Researcher: The target is a bacterial VOC family protein, with this sequence: MSSSVRFATTVIYVDDLVAAIEFYRQAAGLEPQFYDEAAGFAELGAEKRLALAAHRAGDLMMPGAYNQHGQRVSAVELAFYADDVPAAYHRAVAAGASPLTPPREMPWGQTVAYAQSPEGTILGFVTQMPEADGA

The starting minibinder is: QTENERVYDRLQREMRRIIFSNLSKKEKVRALRRLQRKLLKYFRKESERAERRARRYFDRFLRAFEKASDFSRKYLVPYFFDEIKEVLQ

Predicted complex (target, then binder):
Amino acid sequence: MSSSVRFATTVIYVDDLVAAIEFYRQAAGLEPQFYDEAAGFAELGAEKRLALAAHRAGDLMMPGAYNQHGQRVSAVELAFYADDVPAAYHRAVAAGASPLTPPREMPWGQTVAYAQSPEGTILGFVTQMPEADGA
Amino acid sequence: QTENERVYDRLQREMRRIIFSNLSKKEKVRALRRLQRKLLKYFRKESERAERRARRYFDRFLRAFEKASDFSRKYLVPYFFDEIKEVLQ
């Protein structure tokens, strides 16, 4: 069983999602291609998208671990797809990452796990949803 | 387990089956629309207000699901589950 991963995206966790969307539009010319106020999530840019998330999205995915002592553990997440999320998670921990939330299966079928790199970056591991090419 | 709890559990199972299938995005949206119709019949029996709330949440979810990348869908699904759970309370 492979512990390999594929880079998915970067997620920036922000205090004010609307303000952050406008900041990246003004600062870098990134246009929102997807924004869901209710879920607290946005995707900026055309081909390669930057993800922005409200704190509640972090709390949802990393319950009890995202917010520690009133502060998020990191503003930045590097997100990876893995075919075997437990294997990828344990590989990261064996290489020096600190556990945040252990592998668990979510009600919609994905497995997720989160660790923190030695420099403090959130490392997210998630099974990729299969999807046939559009026809 | 109440009937509402059984309906909620069935919704989760059916959405899981559709989302994790090797269907195209269009086919997934069509299957989720069929699931929506079944669920709304149940809510209509409860009240017209419950049906309207569930319809609004489902329509918003489907629009978001269609626009979001594969990665972002994981944030949409749990929020939608919570919204439907609220209607069932």

Modeller: Every structure and every change in binding here comes from computation, not measurement.

Researcher: Are A68V and P78A likely to strengthen binding?

Modeller: Yes, likely, and by a lot. In a binder loop, Ala68 touches the target's Phe34, while the larger valine reaches Phe41 too. Ala78, in helix 4, keeps proline's contacts with target Leu60 and Trp108. Fuller hydrophobic packing and a more regular helix may both contribute. Both mutations enter the parent sequence.

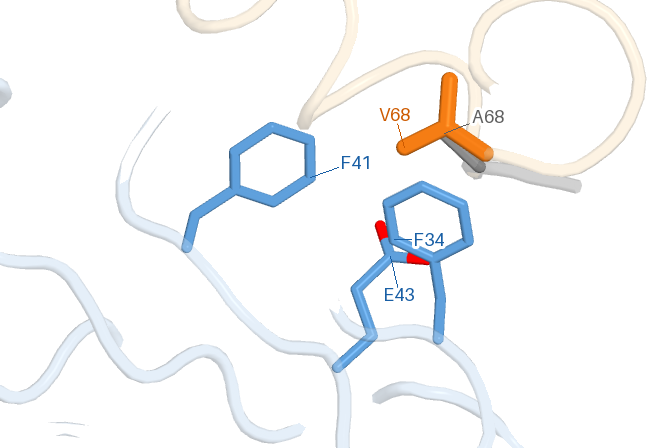
A68V beside target Phe34, Phe41 and Glu43, with the old side chain gray, the new one orange and target residues blue. Here and below, any dashes link polar atoms that lie close in one sampled model; a bond that most other predictions lack is treated as absent in the text.

Researcher: Tell me plainly whether K25N with Y75L helps or harms binding.

Modeller: It harms predicted binding badly. Leu75 still packs against the target's Phe41, Ala57 and Met61, but has no hydroxyl to preserve tyrosine's hydrogen bond to Tyr13, a plausible cost. Asn25, in helix 2, settles against target Ala132, yet the binder's nearby Lys28 loses its salt bridge to Glu131.

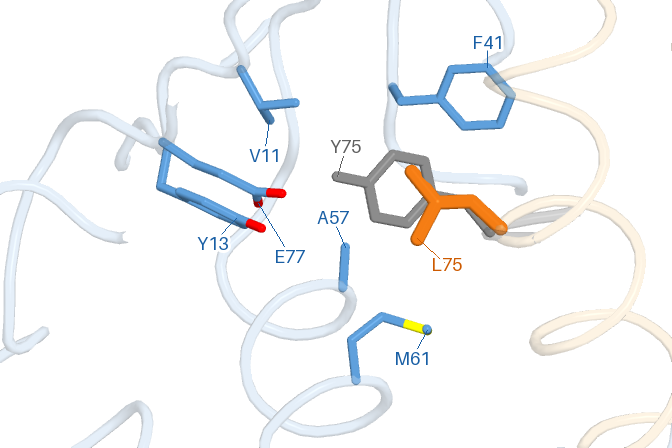
Y75L among target Tyr13, Phe41, Ala57 and Met61.

Researcher: Rate K28G with V77P: helps, hurts, or neutral?

Modeller: Hurts, with a large predicted loss. Glycine gives up Lys28's salt bridge to target Glu131 and hydrogen bond to the Pro130 backbone. Proline loses Val77's contact with target Trp108. Both substitutions also tend to destabilize helices, so either could be responsible.

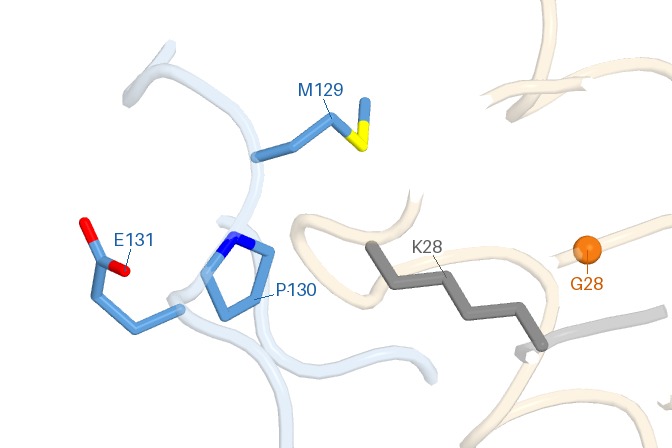
K28G near target Met129, Pro130 and Glu131.

Researcher: Are Q12V and D70R likely to improve binding?

Modeller: No, they are probably neutral, so the parent sequence stays. Valine in helix 1 rests on target Pro107 as glutamine does. At the start of helix 4, Arg70 trades aspartate's hydrogen bond to target Tyr81 for packing on Met129 and a bond to its backbone, perhaps an even exchange.

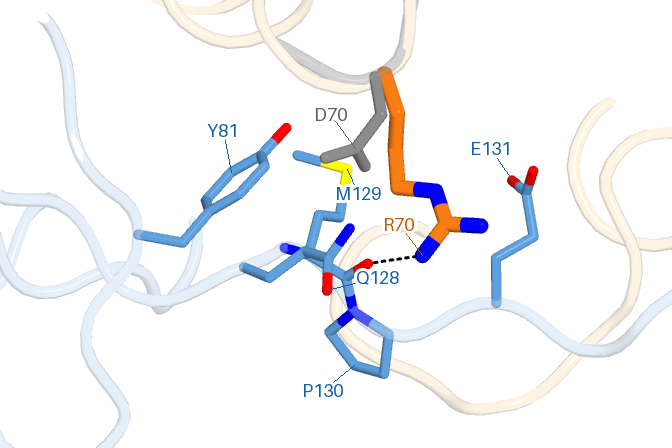
D70R with target Tyr81, Met129 and Glu131.

Researcher: Does N22K with K74Q help or harm?

Modeller: It harms, according to the prediction. Binder loop position 22 still bonds to the backbone of target Ala132, now through its own backbone. Gln74, in helix 4, keeps lysine's packing on target Met61 and Trp108. Removing its positive charge may matter, though the contacts give no clear explanation.

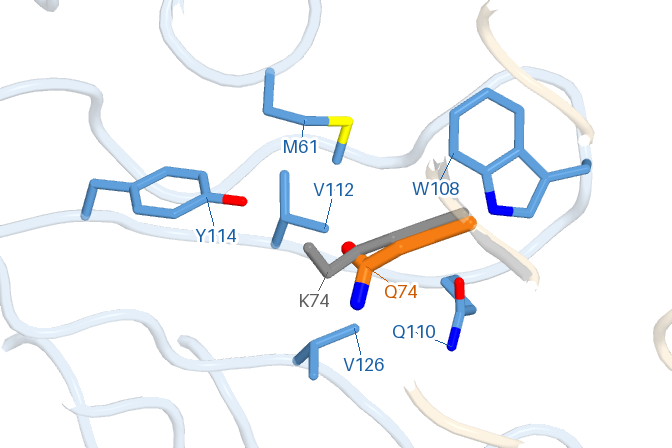
K74Q near target Met61, Trp108 and Tyr114.

Researcher: How do you rate K74R with D82S?

Modeller: It is expected to hurt. Arg74 retains lysine's packing and adds target Val126 and a salt bridge to Glu77. Ser82 loses only aspartate's faint contact with target Leu60. Those changes don't explain the decline, but they show that an extra salt bridge guarantees nothing.

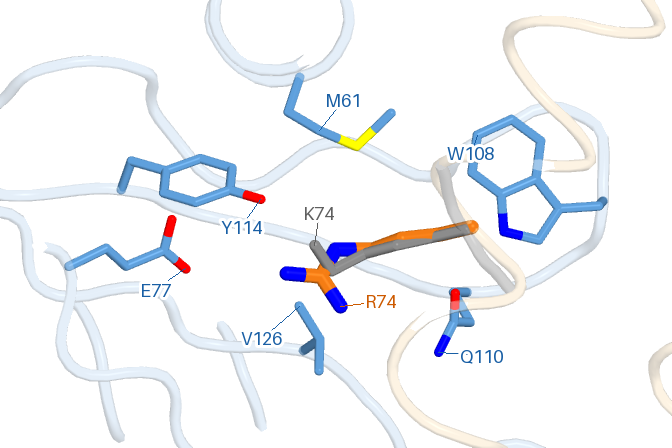
K74R with target Met61, Glu77, Trp108 and Val126.

Researcher: Is K74Y with V77L likely to strengthen binding?

Modeller: No, it probably weakens it. Tyr74 adds target Val126 to lysine's contacts, and Leu77 stays on Trp108. Elsewhere, binder Phe20 loses target Met129 and binder Lys28 loses Glu131. The bulkier pair may shift how the binder sits.

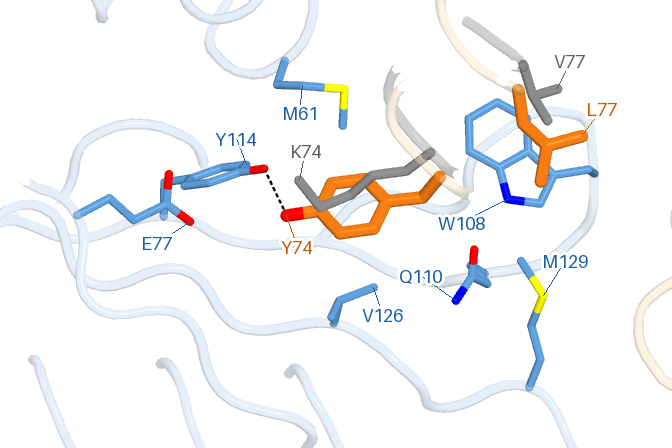
K74Y and V77L near target Met61, Trp108 and Val126.

Researcher: Tell me plainly whether F71M with Y75I helps or harms.

Modeller: It harms, and the modelled drop is large. In helix 4, Phe71 packs on the target's strand residues Thr9, Val11, Ala79 and Val126. Methionine loses Val11 and Val126, though it gains packing on Tyr81. Ile75 loses target Met61 and the Tyr13 hydrogen bond. Aromatic rings seem to fill this hydrophobic surface better.

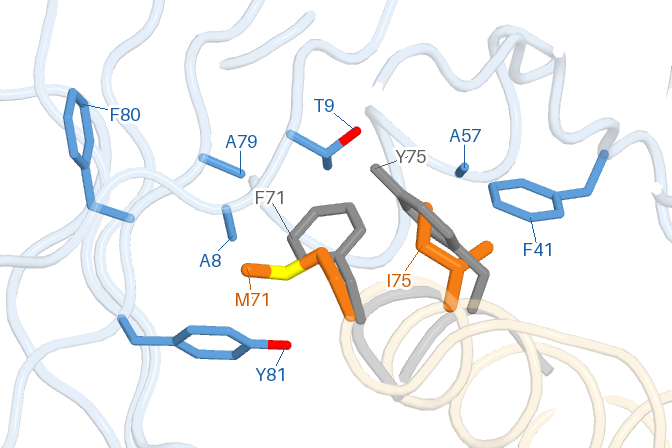
F71M and Y75I with target Thr9, Phe41, Ala57, Ala79 and Tyr81.

Researcher: Rate N22R with K28Y.

Modeller: Hurts, severely in the prediction. Arg22 loses asparagine's hydrogen bond to the target's Ala132 backbone. Tyr28 leans on Ala132 but replaces neither of lysine's polar links to Pro130 and Glu131. Binder Leu23 also loses its backbone bond to Ala132, suggesting a looser hold on this target loop.

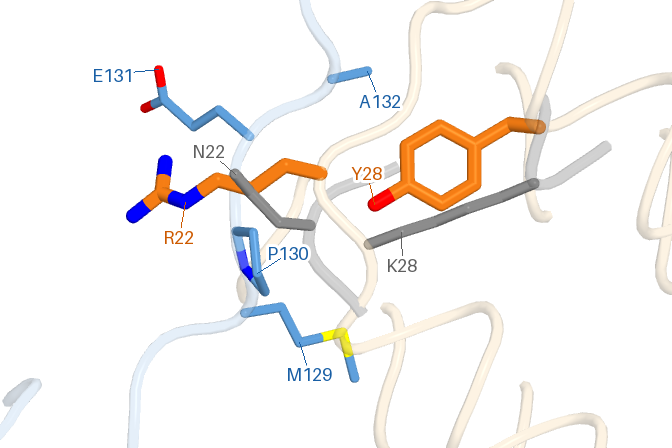
K28Y and N22R beside target Pro130, Glu131 and Ala132.

Researcher: Are D70N and K74E likely to tighten binding?

Modeller: No, they probably weaken it greatly. Asn70 exchanges the hydrogen bond to target Tyr81 for contact with Met129. Glu74 leaves target Met61 and Trp108 for Gln110 and Val126. Reversing the charge in a region containing the target's Glu77 may be unfavorable.

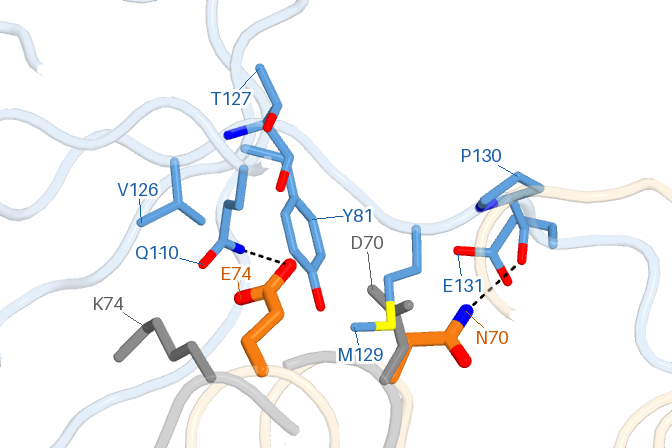
K74E and D70N near target Tyr81, Gln110, Val126 and Met129.

Researcher: Does Y75G with Y79L help or harm?

Modeller: It harms predicted binding greatly. Gly75 only grazes the target, giving up tyrosine's packing and its bond to Tyr13, and probably leaving a cavity. One helical turn along, Leu79 keeps contact with target Ala38 and Ala39 but loses the hydrogen bond to Ala38's backbone.

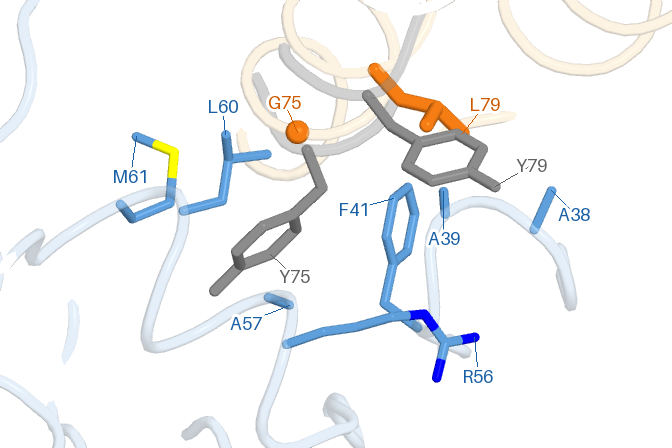
Y75G and Y79L with target Ala38, Ala39, Phe41, Ala57 and Met61.

Researcher: What is your rating for D70R with Y79H?

Modeller: Neutral, as modelled, so neither is kept. Arg70 again swaps target Tyr81 for Met129, and here touches Glu131 too. His79 preserves tyrosine's packing on target Ala38 and Ala39 and the backbone hydrogen bond, so another polar ring appears adequate.

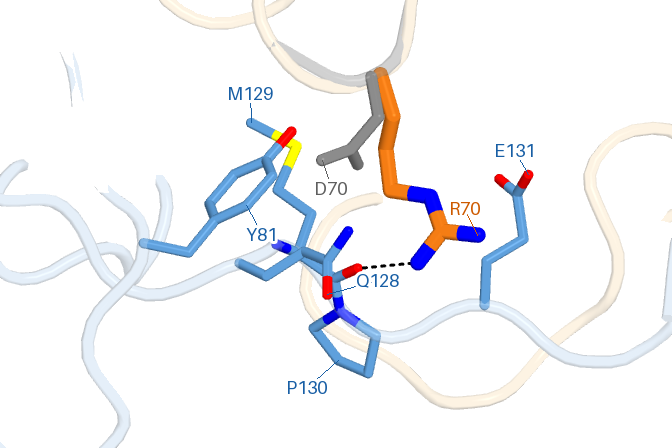
D70R beside target Tyr81, Met129 and Glu131.

Researcher: Are R60A and K67M likely to strengthen binding?

Modeller: No, they probably weaken it. Both lie in helix 3. Alanine removes Arg60's salt bridge to target Asp36 and its contact with Ala38. Met67 still packs on target Phe34, but the backbone hydrogen bond to Lys48 disappears. The lost polar links could explain the result.

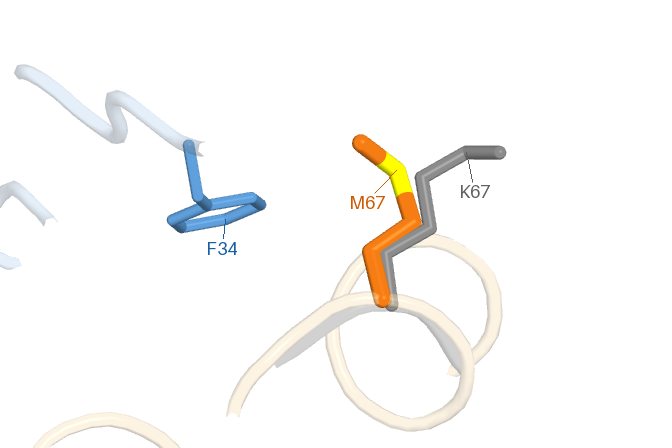
K67M against target Phe34.

Researcher: Tell me plainly whether R16L with D82E helps or harms.

Modeller: It harms, by a wide predicted margin. Arg16, in helix 1, forms a salt bridge with target Glu105 and packs on Trp108 and Gly109. Leucine touches Pro107 and Trp108 but cannot pair with the acid. Glu82 loses only a slight touch on target Leu60, making position 16 the likelier cause.

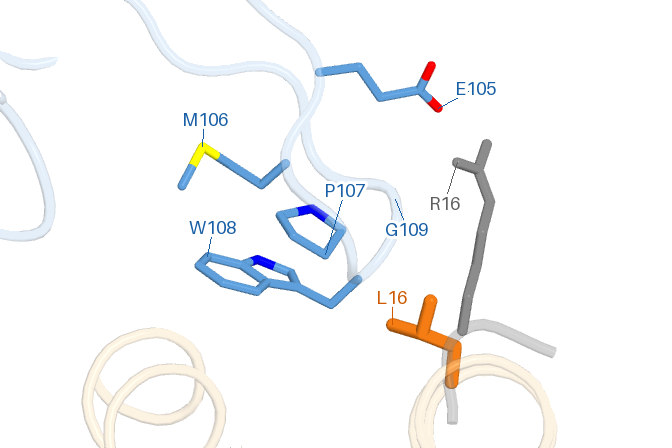
R16L with target Glu105, Pro107, Trp108 and Gly109.

Researcher: Rate S21A with K28E: helps, hurts, or neutral?

Modeller: Hurts, heavily in the model. Ser21, in a binder loop, only skims the target, and alanine makes no lasting contact. Glu28 loses lysine's links to target Pro130 and Glu131, and its negative charge plausibly repels Glu131.

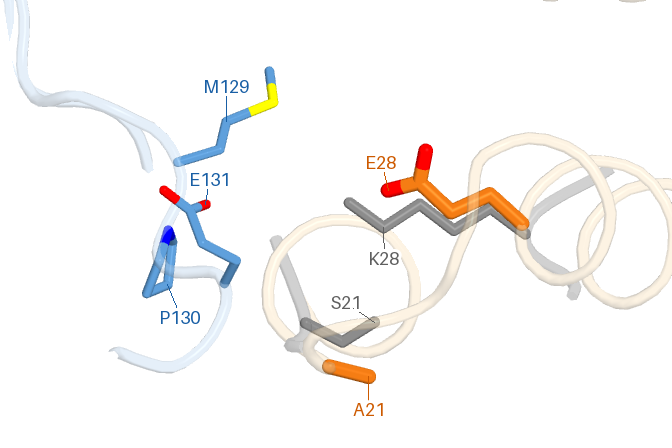
K28E and S21A near target Met129, Pro130 and Glu131.

Researcher: Is S24E with D82L likely to improve binding?

Modeller: No, it is probably neutral, and the parent sequence stands. Glu24, in a binder loop, lies against target Ala132, Asp133 and Gly134, which serine only brushes. Leu82 loses aspartate's marginal contact with target Leu60. Extra contact with the target's possibly flexible tail seems to be worth little.

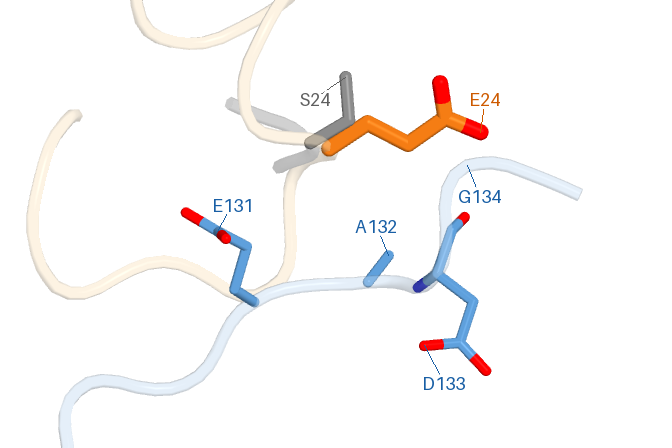
S24E along target Glu131, Ala132, Asp133 and Gly134.

Researcher: Does D70Y with R73N help or harm?

Modeller: It harms, with a steep predicted fall. Tyr70 trades the bond to target Tyr81 for packing on Met129 and Glu131. Asn73, in helix 4, keeps Met129 but loses arginine's salt bridge to Glu131, and binder Lys28 loses its bridge too. Leaving that acid without either partner may be the main cost.

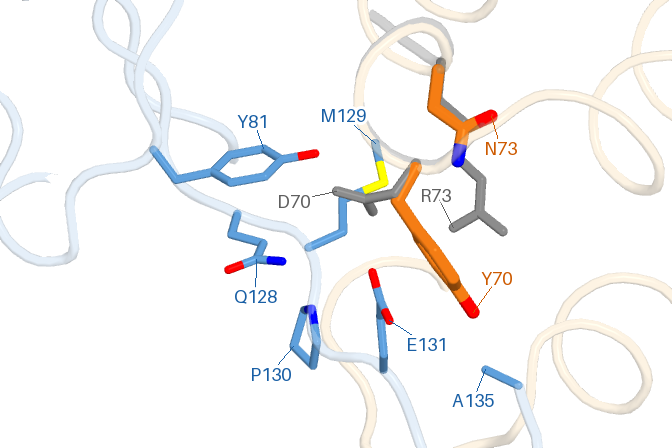
D70Y and R73N with target Tyr81, Met129 and Glu131.

Researcher: Rate S72G with F81L.

Modeller: Helps, with a clear predicted gain. Both lie in helix 4. Gly72 largely gives up serine's packing on target Phe41 and loses its hydrogen bond to Glu43, while Leu81 keeps phenylalanine's contacts with Pro107 and Trp108. Binder Phe71 regains target Phe41, and binder Leu76 moves from Phe41 to Phe34. Smaller side chains may let the helix settle better, though neither mutation can be credited alone. Both join the parent sequence.

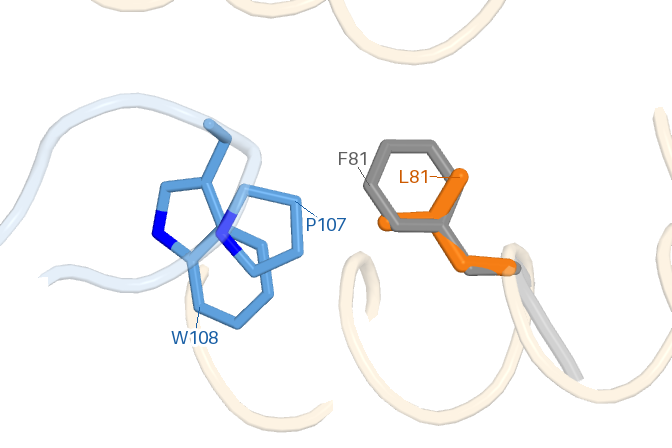
F81L against target Pro107 and Trp108.

Researcher: Are F20M and K67R likely to strengthen binding?

Modeller: No, probably neutral, so they are left out. In the binder loop, Met20 keeps phenylalanine's contacts with target Gly109 and Pro130 but loses Gln110 and Met129. Arg67 matches lysine's packing on target Phe34 and backbone bond to Lys48. Binder Lys28 loses its salt bridge to Glu131, and the contacts don't explain why these losses are tolerated.

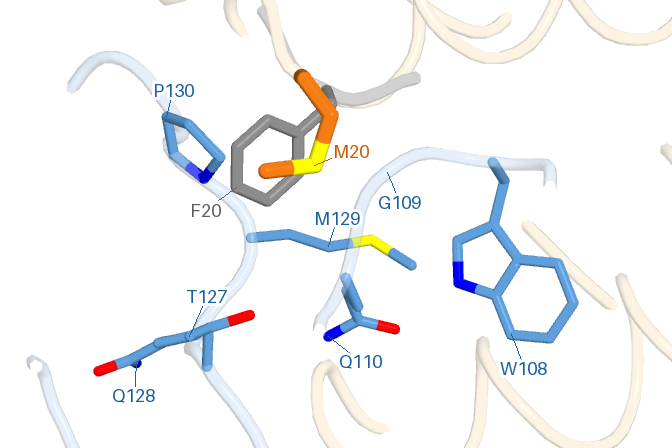
F20M with target Gly109, Gln110, Met129 and Pro130.

Researcher: Which design comes out best overall?

Modeller: The variant carrying A68V, S72G, P78A and F81L. It is predicted to bind far better than the starting design, with a confidently modelled interface. Its sequence is: QTENERVYDRLQREMRRIIFSNLSKKEKVRALRRLQRKLLKYFRKESERAERRARRYFDRFLRAFEKVSDFGRKYLVAYFLDEIKEVLQ

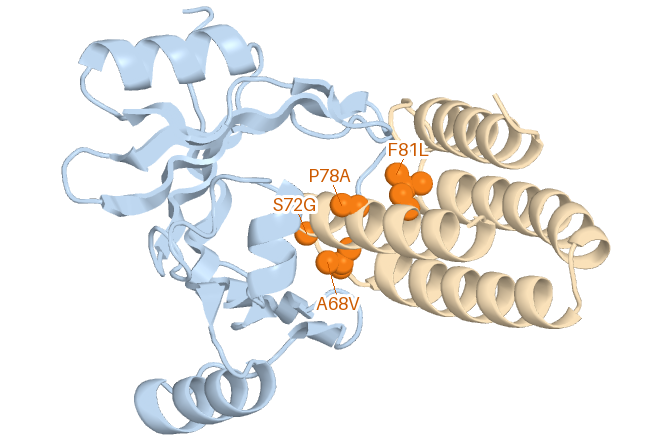
The whole final complex, with the target pale blue, the binder pale orange and side chains that differ from the start as orange spheres.

Researcher: What does this target want from a binder?

Modeller: The predictions favor an interface built around helix 4, though paired mutations make each position's role an inference. Binder Phe71 supplies a ring for the target's strands, and Tyr75 combines hydrophobic packing with a hydroxyl for target Tyr13. Binder Val68 covers target Phe34 and Phe41. Glycine at 72 fits, as do compact hydrophobic residues at 77, 78 and 81 around target Trp108. Position 79 suits a ring that can hydrogen bond to the target's Ala38 backbone.

Around that core, they favor positive binder residues facing target acids: Arg16 for Glu105, and Lys28 and Arg73 for Glu131. Arg60 near target Asp36 also looks worth keeping, as does lysine at 74, where every replacement, even arginine, comes in a variant with weaker predicted binding. Binder positions 12, 20, 24, 70 and 82 tolerate some change.

The predictions argue against stripping the rings from 71 and 75, putting proline within helix 4, neutralizing or reversing those positive charges, and adding bulk merely to gain contacts.